# Substitutions in a minibinder against a YlbF family regulator

The starting design is a helical minibinder of 75 residues that lays its second helix across the helices of its target, a YlbF family regulator from a Syntrophomonadaceae bacterium. Nothing here is measured: every structure and effect on binding is computed.

Target: MSVFQKAKELALEIKQSQEYQEVRRTGQDVQNNEEARQIVEDIQNAQAQIEFFQNSGMPPSEEQIEEFNNIRLKMQGNSLIQAYLKAQDDYSQLMQQINQSISDEVNN

Starting design: MKTEREIALEKLEKSAEYYKKVKKAAKENGGDKLLVLLAKFDLDLVFFEVEKNGSPNLTPEEQEKAKKIYKEAAK

Folding the sequences together gives this model.
């Protein structure tokens, strides 16, 4: 059995983890909720404006920055988006633990 | 205790590192586009806060460091 086959088996197990499934579930919850979806759309529109400012070298006005910060506050206050971000953090910790376990065994 | 300038620059460094990590994962593994969007938005706003008025007020050297951090992450 090759190391590549074992890596594929590990990936399948990772996809079965609660952490992986929770990222998927919370991401779907954001997409299925009108308020959360609107916040994501506002961020997408803001990103398009920000890209324009970066490419042109023109700084955004104070009013535009205030608008961006208001969108950030909406994001921070949305429980579905925050649950998604927490799930991503939990998944990142799982991956770090897995990588650490592999590293520990290889260097043992 | 860290100063407001140190806290702002550290926040930018952390946001940039997180965005680079998320972007790399998405590129290599077809990762989560929503996470990439949210991480980039945070990075942009942190950078605008640093760049606009030096709030907190950064030295010229710190300002150049901030621009380098942002450009490298957005690359």
């Amino acid at each position: 059995m090759s190391v590549f086959q074992k890596a594929k088996e590990l990936a399948l197990e990772i996809k079965q983890s609660q952490e992986y499934q929770e990222v998927r579930r919370t991401g779907q919850d954001v997409q299925n909720n009108e308020e959360a979806r609107q916040i994501v759309e506002d961020i997408q529109n803001a990103q398009a404006q920000i890209e324009f400012f970066q490419n042109s070298g023109m700084p955004p006005s104070e009013e535009q920055i205030e608008e961006f910060n208001n969108i950030r506050l909406k994001m921070q206050g949305n429980s579905l988006i925050q649950a998604y971000l927490k799930a991503q953090d939990d998944y990142s910790q799982l991956m770090q633990q897995i990588n650490q376990s592999i590293s520990d065994e290889v260097n043992n | 205790m860290k100063t407001e300038r140190e806290i702002a620059l550290e926040k930018l460094e952390k946001s940039a590192e997180y965005y680079k990590k998320v972007k790399k994962a998405a590129k290599e593994n077809g990762g989560d586009k929503l996470l990439v969007l949210l991480a980039k938005f945070d990075l942009d706003l942190v950078f605008f806060e640093v760049e606009k008025n030096g709030s907190p007020n950064l030295t010229p050297e710190e300002q150049e460091k901030a621009k380098k951090i942002y450009k490298e992450a957005a690359k």

At one end of that helix, binder L34, L35 and L38 gather around target Y84. Midway along, binder F41 sits among target residues including I43, I50 and F68, and at the far end binder F48 meets target I50, P60 and F68.

Variant 1. Problem: Does V46T compromise recognition of the target? Solution: No, predicted recognition is about the same. Binder V46, on helix 2, has no steady partner, and threonine only grazes target R72, so little seems to be at stake. The starting design stays.

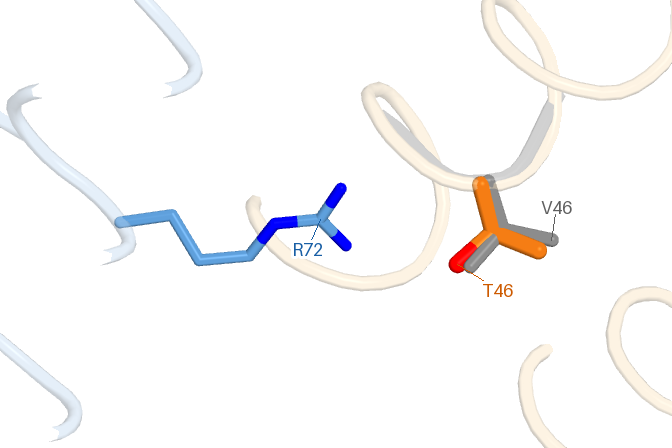
V46T beside target R72, with the old side chain gray, the new one orange and target residues blue. Throughout, dashed lines are the polar contacts of just the one model drawn; some don't hold up in repeat predictions, and the text doesn't count them.

Variant 2. Problem: If A25F+L35V+D42N were adopted, would it be worth keeping? Solution: Yes, predicted binding improves. On binder helix 1, F25 reaches target Y91, S92 and M95, where alanine had no steady contact. On helix 2, V35 keeps leucine's contacts with target Y84 and Q88, while N42 brushes target R72. No single substitution can take the credit, and all three carry forward.

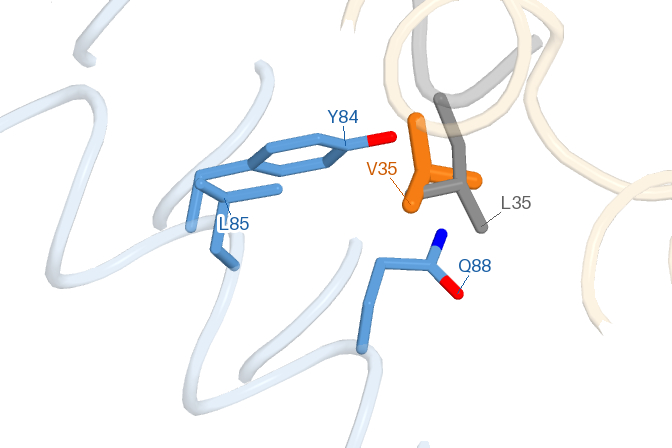
L35V with target Y84, L85 and Q88.

Variant 3. Problem: Does L45V impair binding? Solution: No, it improves predicted binding. This helix 2 position rests against target F68, N69 and R72 before and after. The smaller valine may fit more comfortably, though its unchanged partners do not explain the gain. Elsewhere, binder K52 picks up target E62. This becomes the best design so far.

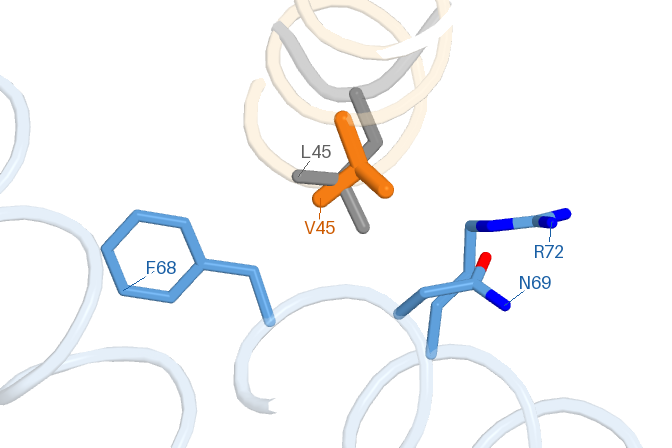
L45V with target F68, N69 and R72.

Variant 4. Problem: If you tried N53Y, what would you anticipate? Solution: Essentially no change in modelled binding. The binder's loop asparagine only skims target E62, and tyrosine finds no lasting partner for its ring. It is not kept.

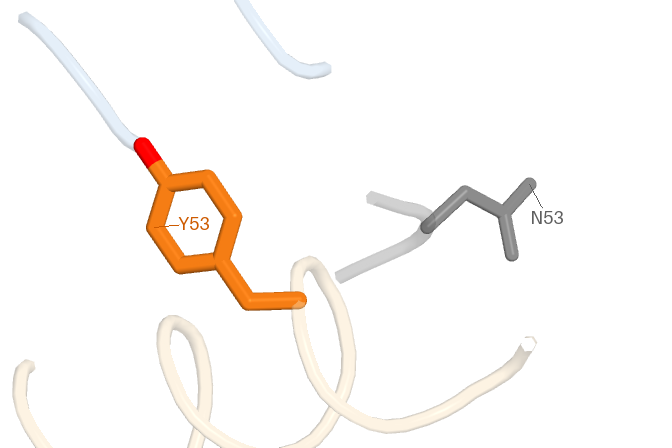
N53Y, with the old binder laid onto the new pose and no target residue near enough to draw.

Variant 5. Problem: What would you expect N29L+L34M+F41S to do to binding strength? Solution: Probably weaken it, according to the prediction. Binder F41 spans target I43, A46, Q47, I50, F68, I71 and R72, whereas S41 makes only a backbone hydrogen bond to target Q47. Binder L29 gains target M95 and N99, and binder M34 trades target Y84 for Q44. Vacating the ring's largely hydrophobic pocket is a plausible cause, though not isolated here. The set is dropped.

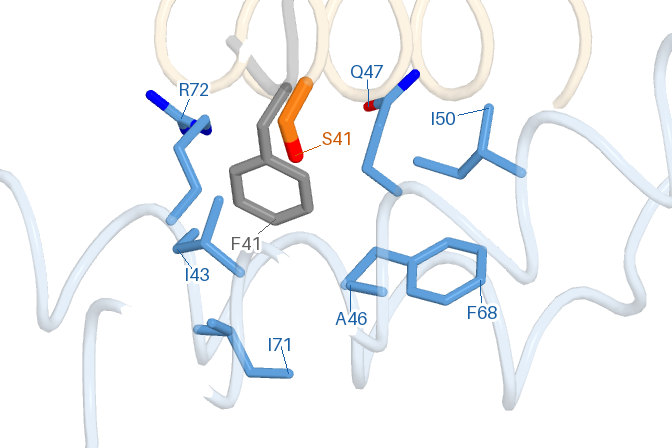
F41S amid target residues including I43, Q47, I50 and F68.

Variant 6. Problem: Does K52Y compromise recognition? Solution: No, computed recognition holds steady. This binder loop residue leaves target E62 and I65 for P59 and P60. Aromatic rings often sit well against proline, but the exchange appears to be an even one, and lysine stays.

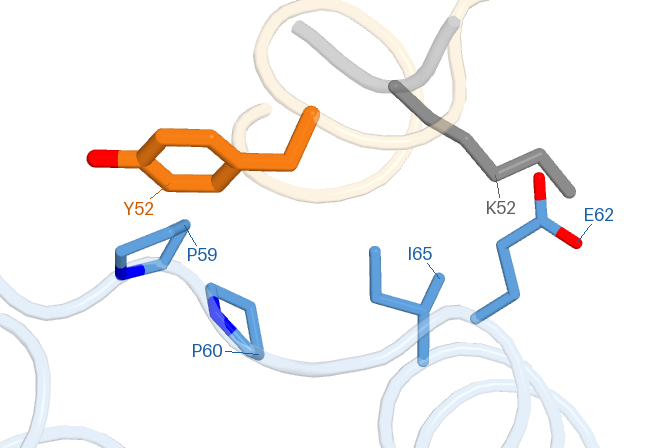
K52Y with target P59, P60, E62 and I65.

Variant 7. Problem: Would L34Y+F48K+K52R be worth keeping? Solution: No, predicted binding declines sharply. Binder F48 covers target I50, P60, I65 and F68, a nonpolar patch ill suited to a charge, and neither K48 nor R52 holds on to the target. Binder position 34 also moves from target V40 and Y84 to M75 and L85. Both ends of helix 2 are disturbed, so the blame may be shared, and nothing is kept.

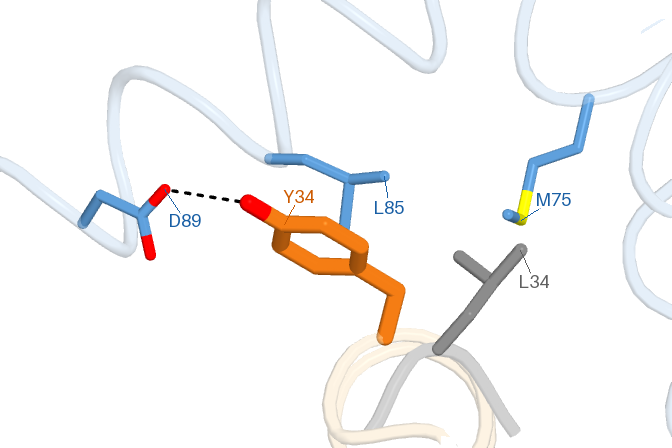
L34Y with target M75, L85 and D89, the old binder laid onto the new pose.

Variant 8. Problem: Does D32N+D44L+Y70N impair binding? Solution: Yes, modelled binding is impaired. Each substitution removes a hydrogen bond: from the binder's loop D32 to target Y84, from helix 2's D44 to target Q47, and from helix 3's Y70 to target Q54. Leucine still touches target I50, but its side chain cannot hydrogen bond. These polar links probably matter as a group, and the earlier residues stay.

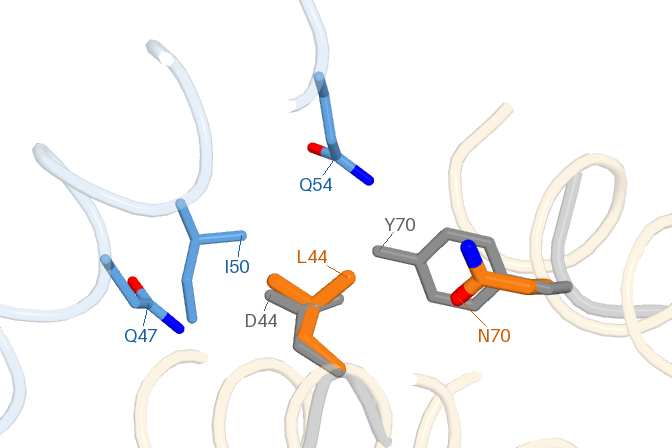
D44L and Y70N with target Q47, I50 and Q54.

Variant 9. Problem: If you tried F25E+L34R+F41V, what would you anticipate? Solution: A large predicted decline. The binder cannot be placed reliably, so its new contacts are unknown. Charges replace side chains that lay against target Y91 and Y84, and valine replaces the central ring, which together may leave too little hydrophobic surface. The variant is set aside.

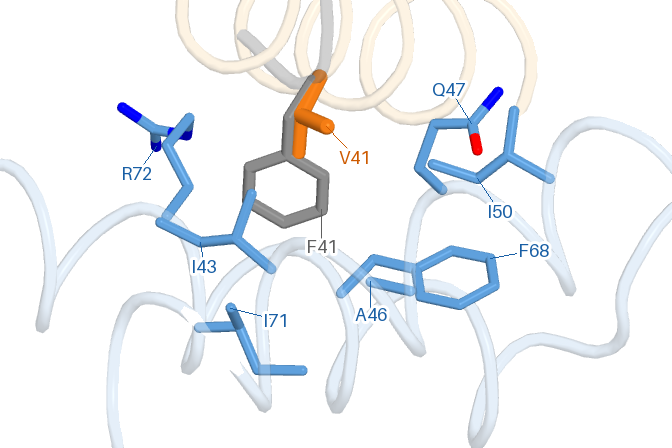
F41V with target residues including I43, I50, F68 and I71.

Variant 10. Problem: What, if anything, should V35E do to binding strength? Solution: Probably nothing, by the prediction. Glutamate keeps valine's contacts with target Y84 and Q88. The hydrogen bond to target Y84 comes from the binder's backbone, which may explain the tolerance. Valine stays.

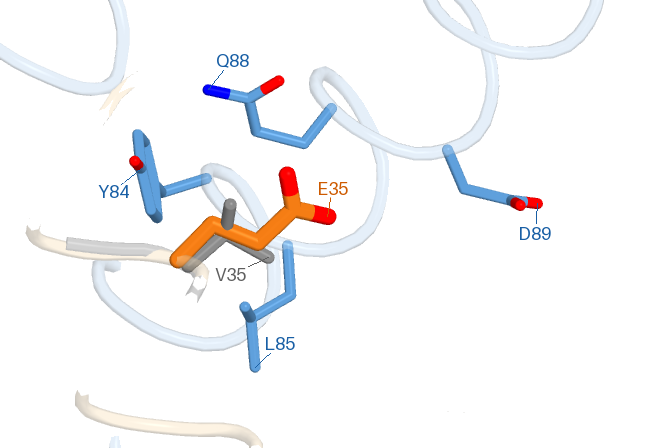
V35E with target Y84, L85, Q88 and D89.

Variant 11. Problem: Does L38R+D44N+E49A compromise recognition? Solution: Yes, predicted recognition suffers badly. On binder helix 2, R38 keeps target M75 and L85 but loses Y84, and alanine at 49 gives up target I65. Binder N44 still hydrogen bonds to target Q47 and adds Q54. A charge in leucine's nonpolar surroundings is a likely culprit, though untested alone. None carries forward.

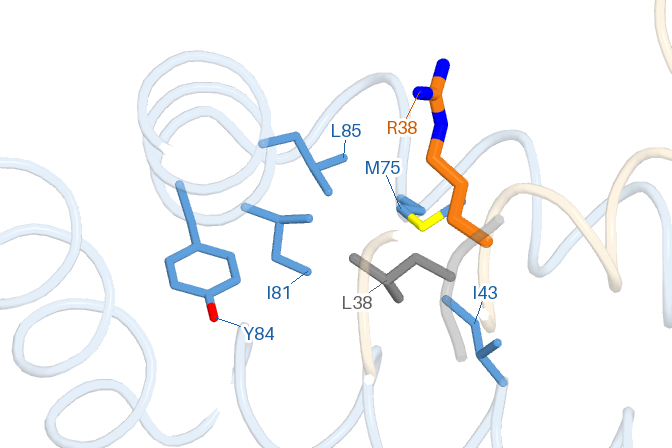
L38R with target I43, M75, I81, Y84 and L85.

Variant 12. Problem: If F41L+K52I+N53P were adopted, would it be worth keeping? Solution: No, computed binding falls steeply. No trustworthy arrangement of the complex emerges, so contacts cannot explain it. Leucine may underfill the site of binder F41, and proline may distort the loop after helix 2. The best design so far stands.

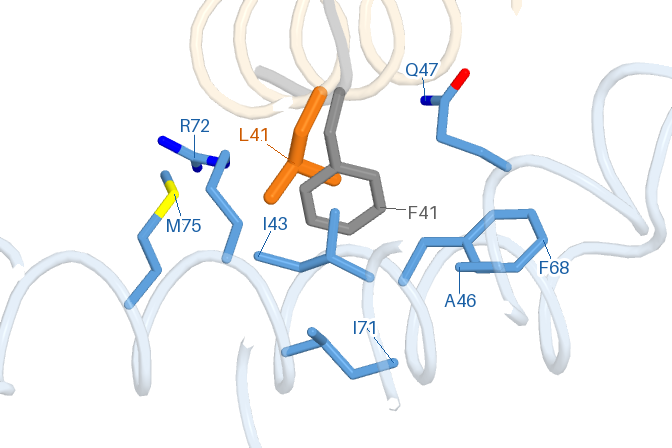
F41L laid onto the earlier design's pose, with target residues including I43, F68, I71 and M75.

Variant 13. Problem: Does F25E impair binding? Solution: No, predicted binding is left intact. Glutamate exchanges the ring's contacts with target Y91, S92 and M95 for a hydrogen bond to S92, while binder N29 settles against target M95. This suggests that variant 9's decline depends on its other substitutions. Phenylalanine stays.

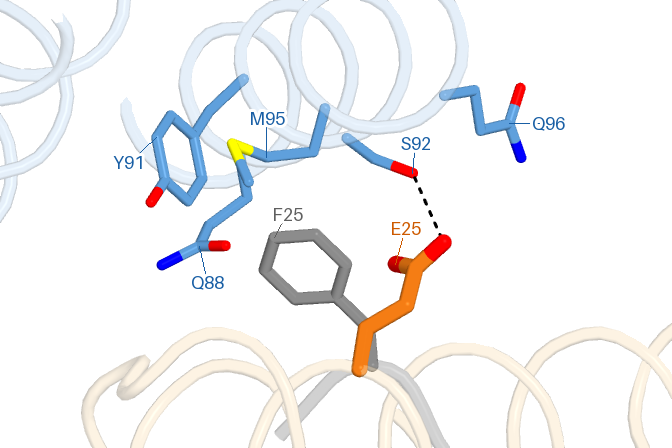
F25E with target Q88, Y91, S92, M95 and Q96.

Variant 14. Problem: What would you anticipate from V35M+N42D+V45Q? Solution: A steep decline in modelled binding. Binder M35 keeps valine's contacts, and binder D42 even forms a salt bridge with target R72. Binder Q45 loses target N69 and holds a polar side chain against target F68. That may be costly where valine also beats the longer leucine, but the contacts alone do not account for so large a drop. All three are discarded.

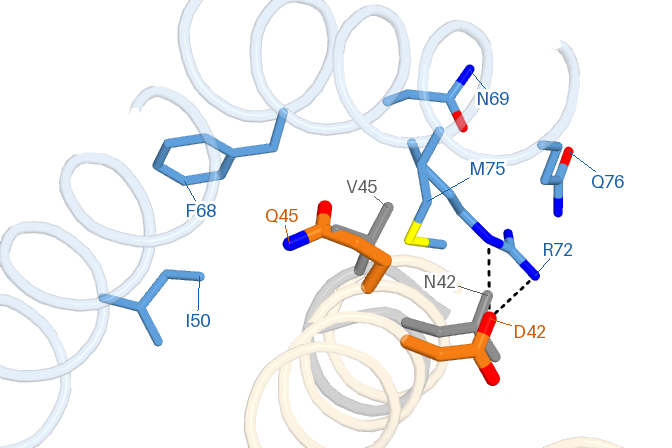
V45Q and N42D with target residues including F68, N69 and R72.

Variant 15. Problem: What would you expect F41T to do to binding strength? Solution: It is predicted to weaken it. Threonine touches target I43 and hydrogen bonds to Q47, but leaves the rest of the pocket. Binder V35 also loses its hydrogen bond to target Y84, and binder L38 its contact there. This lone substitution suggests that the ring helps seat the whole helix, and F41 stays.

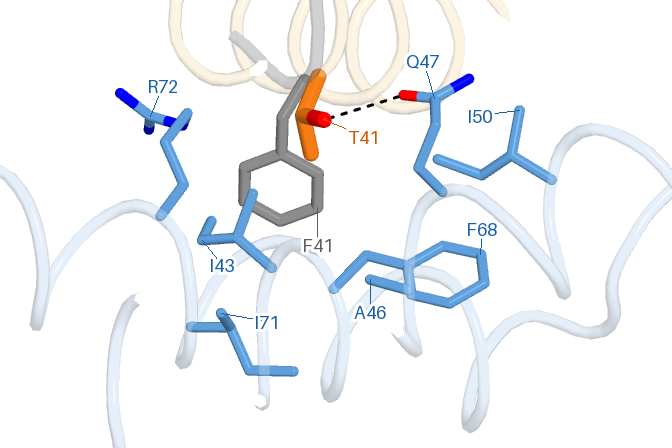
F41T amid target residues including I43, Q47, I50 and F68.

Variant 16. Problem: Does L37Y+F41T+F48Y compromise recognition? Solution: Yes, predicted recognition is severely compromised. Threonine again leaves most of the pocket unfilled. Binder Y37 only skims target I43 and Q44, where leucine sat snugly, and binder Y48 loses target F68. The drop exceeds that of F41T alone, so one or both tyrosines probably add to it. The set is not kept.

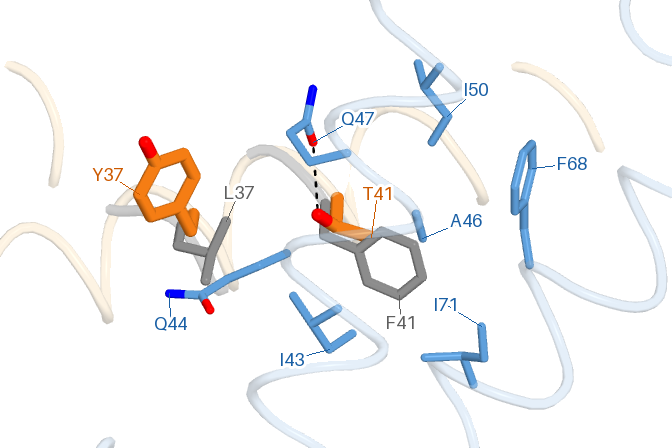
F41T and L37Y with target residues including I43, Q44, Q47 and F68.

Variant 17. Problem: Would Y18N+K40E+E49W be worth keeping? Solution: Not especially, as predicted binding hardly changes. Tryptophan extends binder position 49 from target I65 to E66 and N69, binder E40 leans more fully on target Q47, and binder position 18 loses a faint touch on target L85. The added contacts bring no clear net gain, and the variant is not adopted.

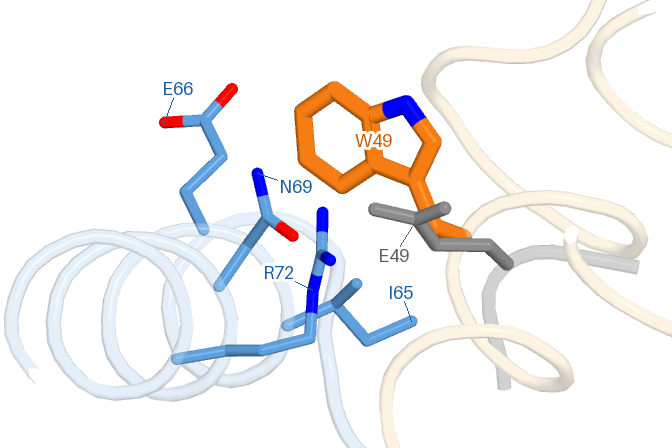
E49W with target I65, E66, N69 and R72.

The best design overall is variant 3, which carries A25F+L35V+D42N+L45V. It is predicted to bind better than the start, with a confidently modelled interface.

Final design: MKTEREIALEKLEKSAEYYKKVKKFAKENGGDKLVVLLAKFNLDVVFFEVEKNGSPNLTPEEQEKAKKIYKEAAK

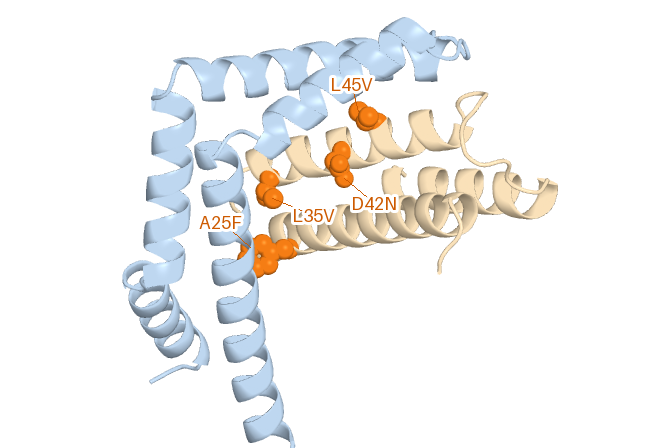
The final complex, with the target pale blue, the binder pale orange and side chains that differ from the start as orange spheres.

So what does this target want? The predictions favor a hydrophobic face on binder helix 2, centered on a phenylalanine at 41 that fills the pocket around target I43, I50, F68 and I71, with a compact valine at 45. Single substitutions support both choices. Combined variants suggest, less directly, keeping binder F48 against target P60 and F68, leucines at binder 34, 37 and 38, and the hydrogen bonds from binder D32, D44 and Y70 to target Y84, Q47 and Q54.

Binder positions 25, 35, 46, 52 and 53 each tolerate the substitution tried there alone, including glutamate at 25 and 35. The predictions argue against shrinking binder F41 and, more tentatively, against charged or long polar side chains at binder 38, 45 and 48. They favor preserving that central fit over adding contacts at its edges.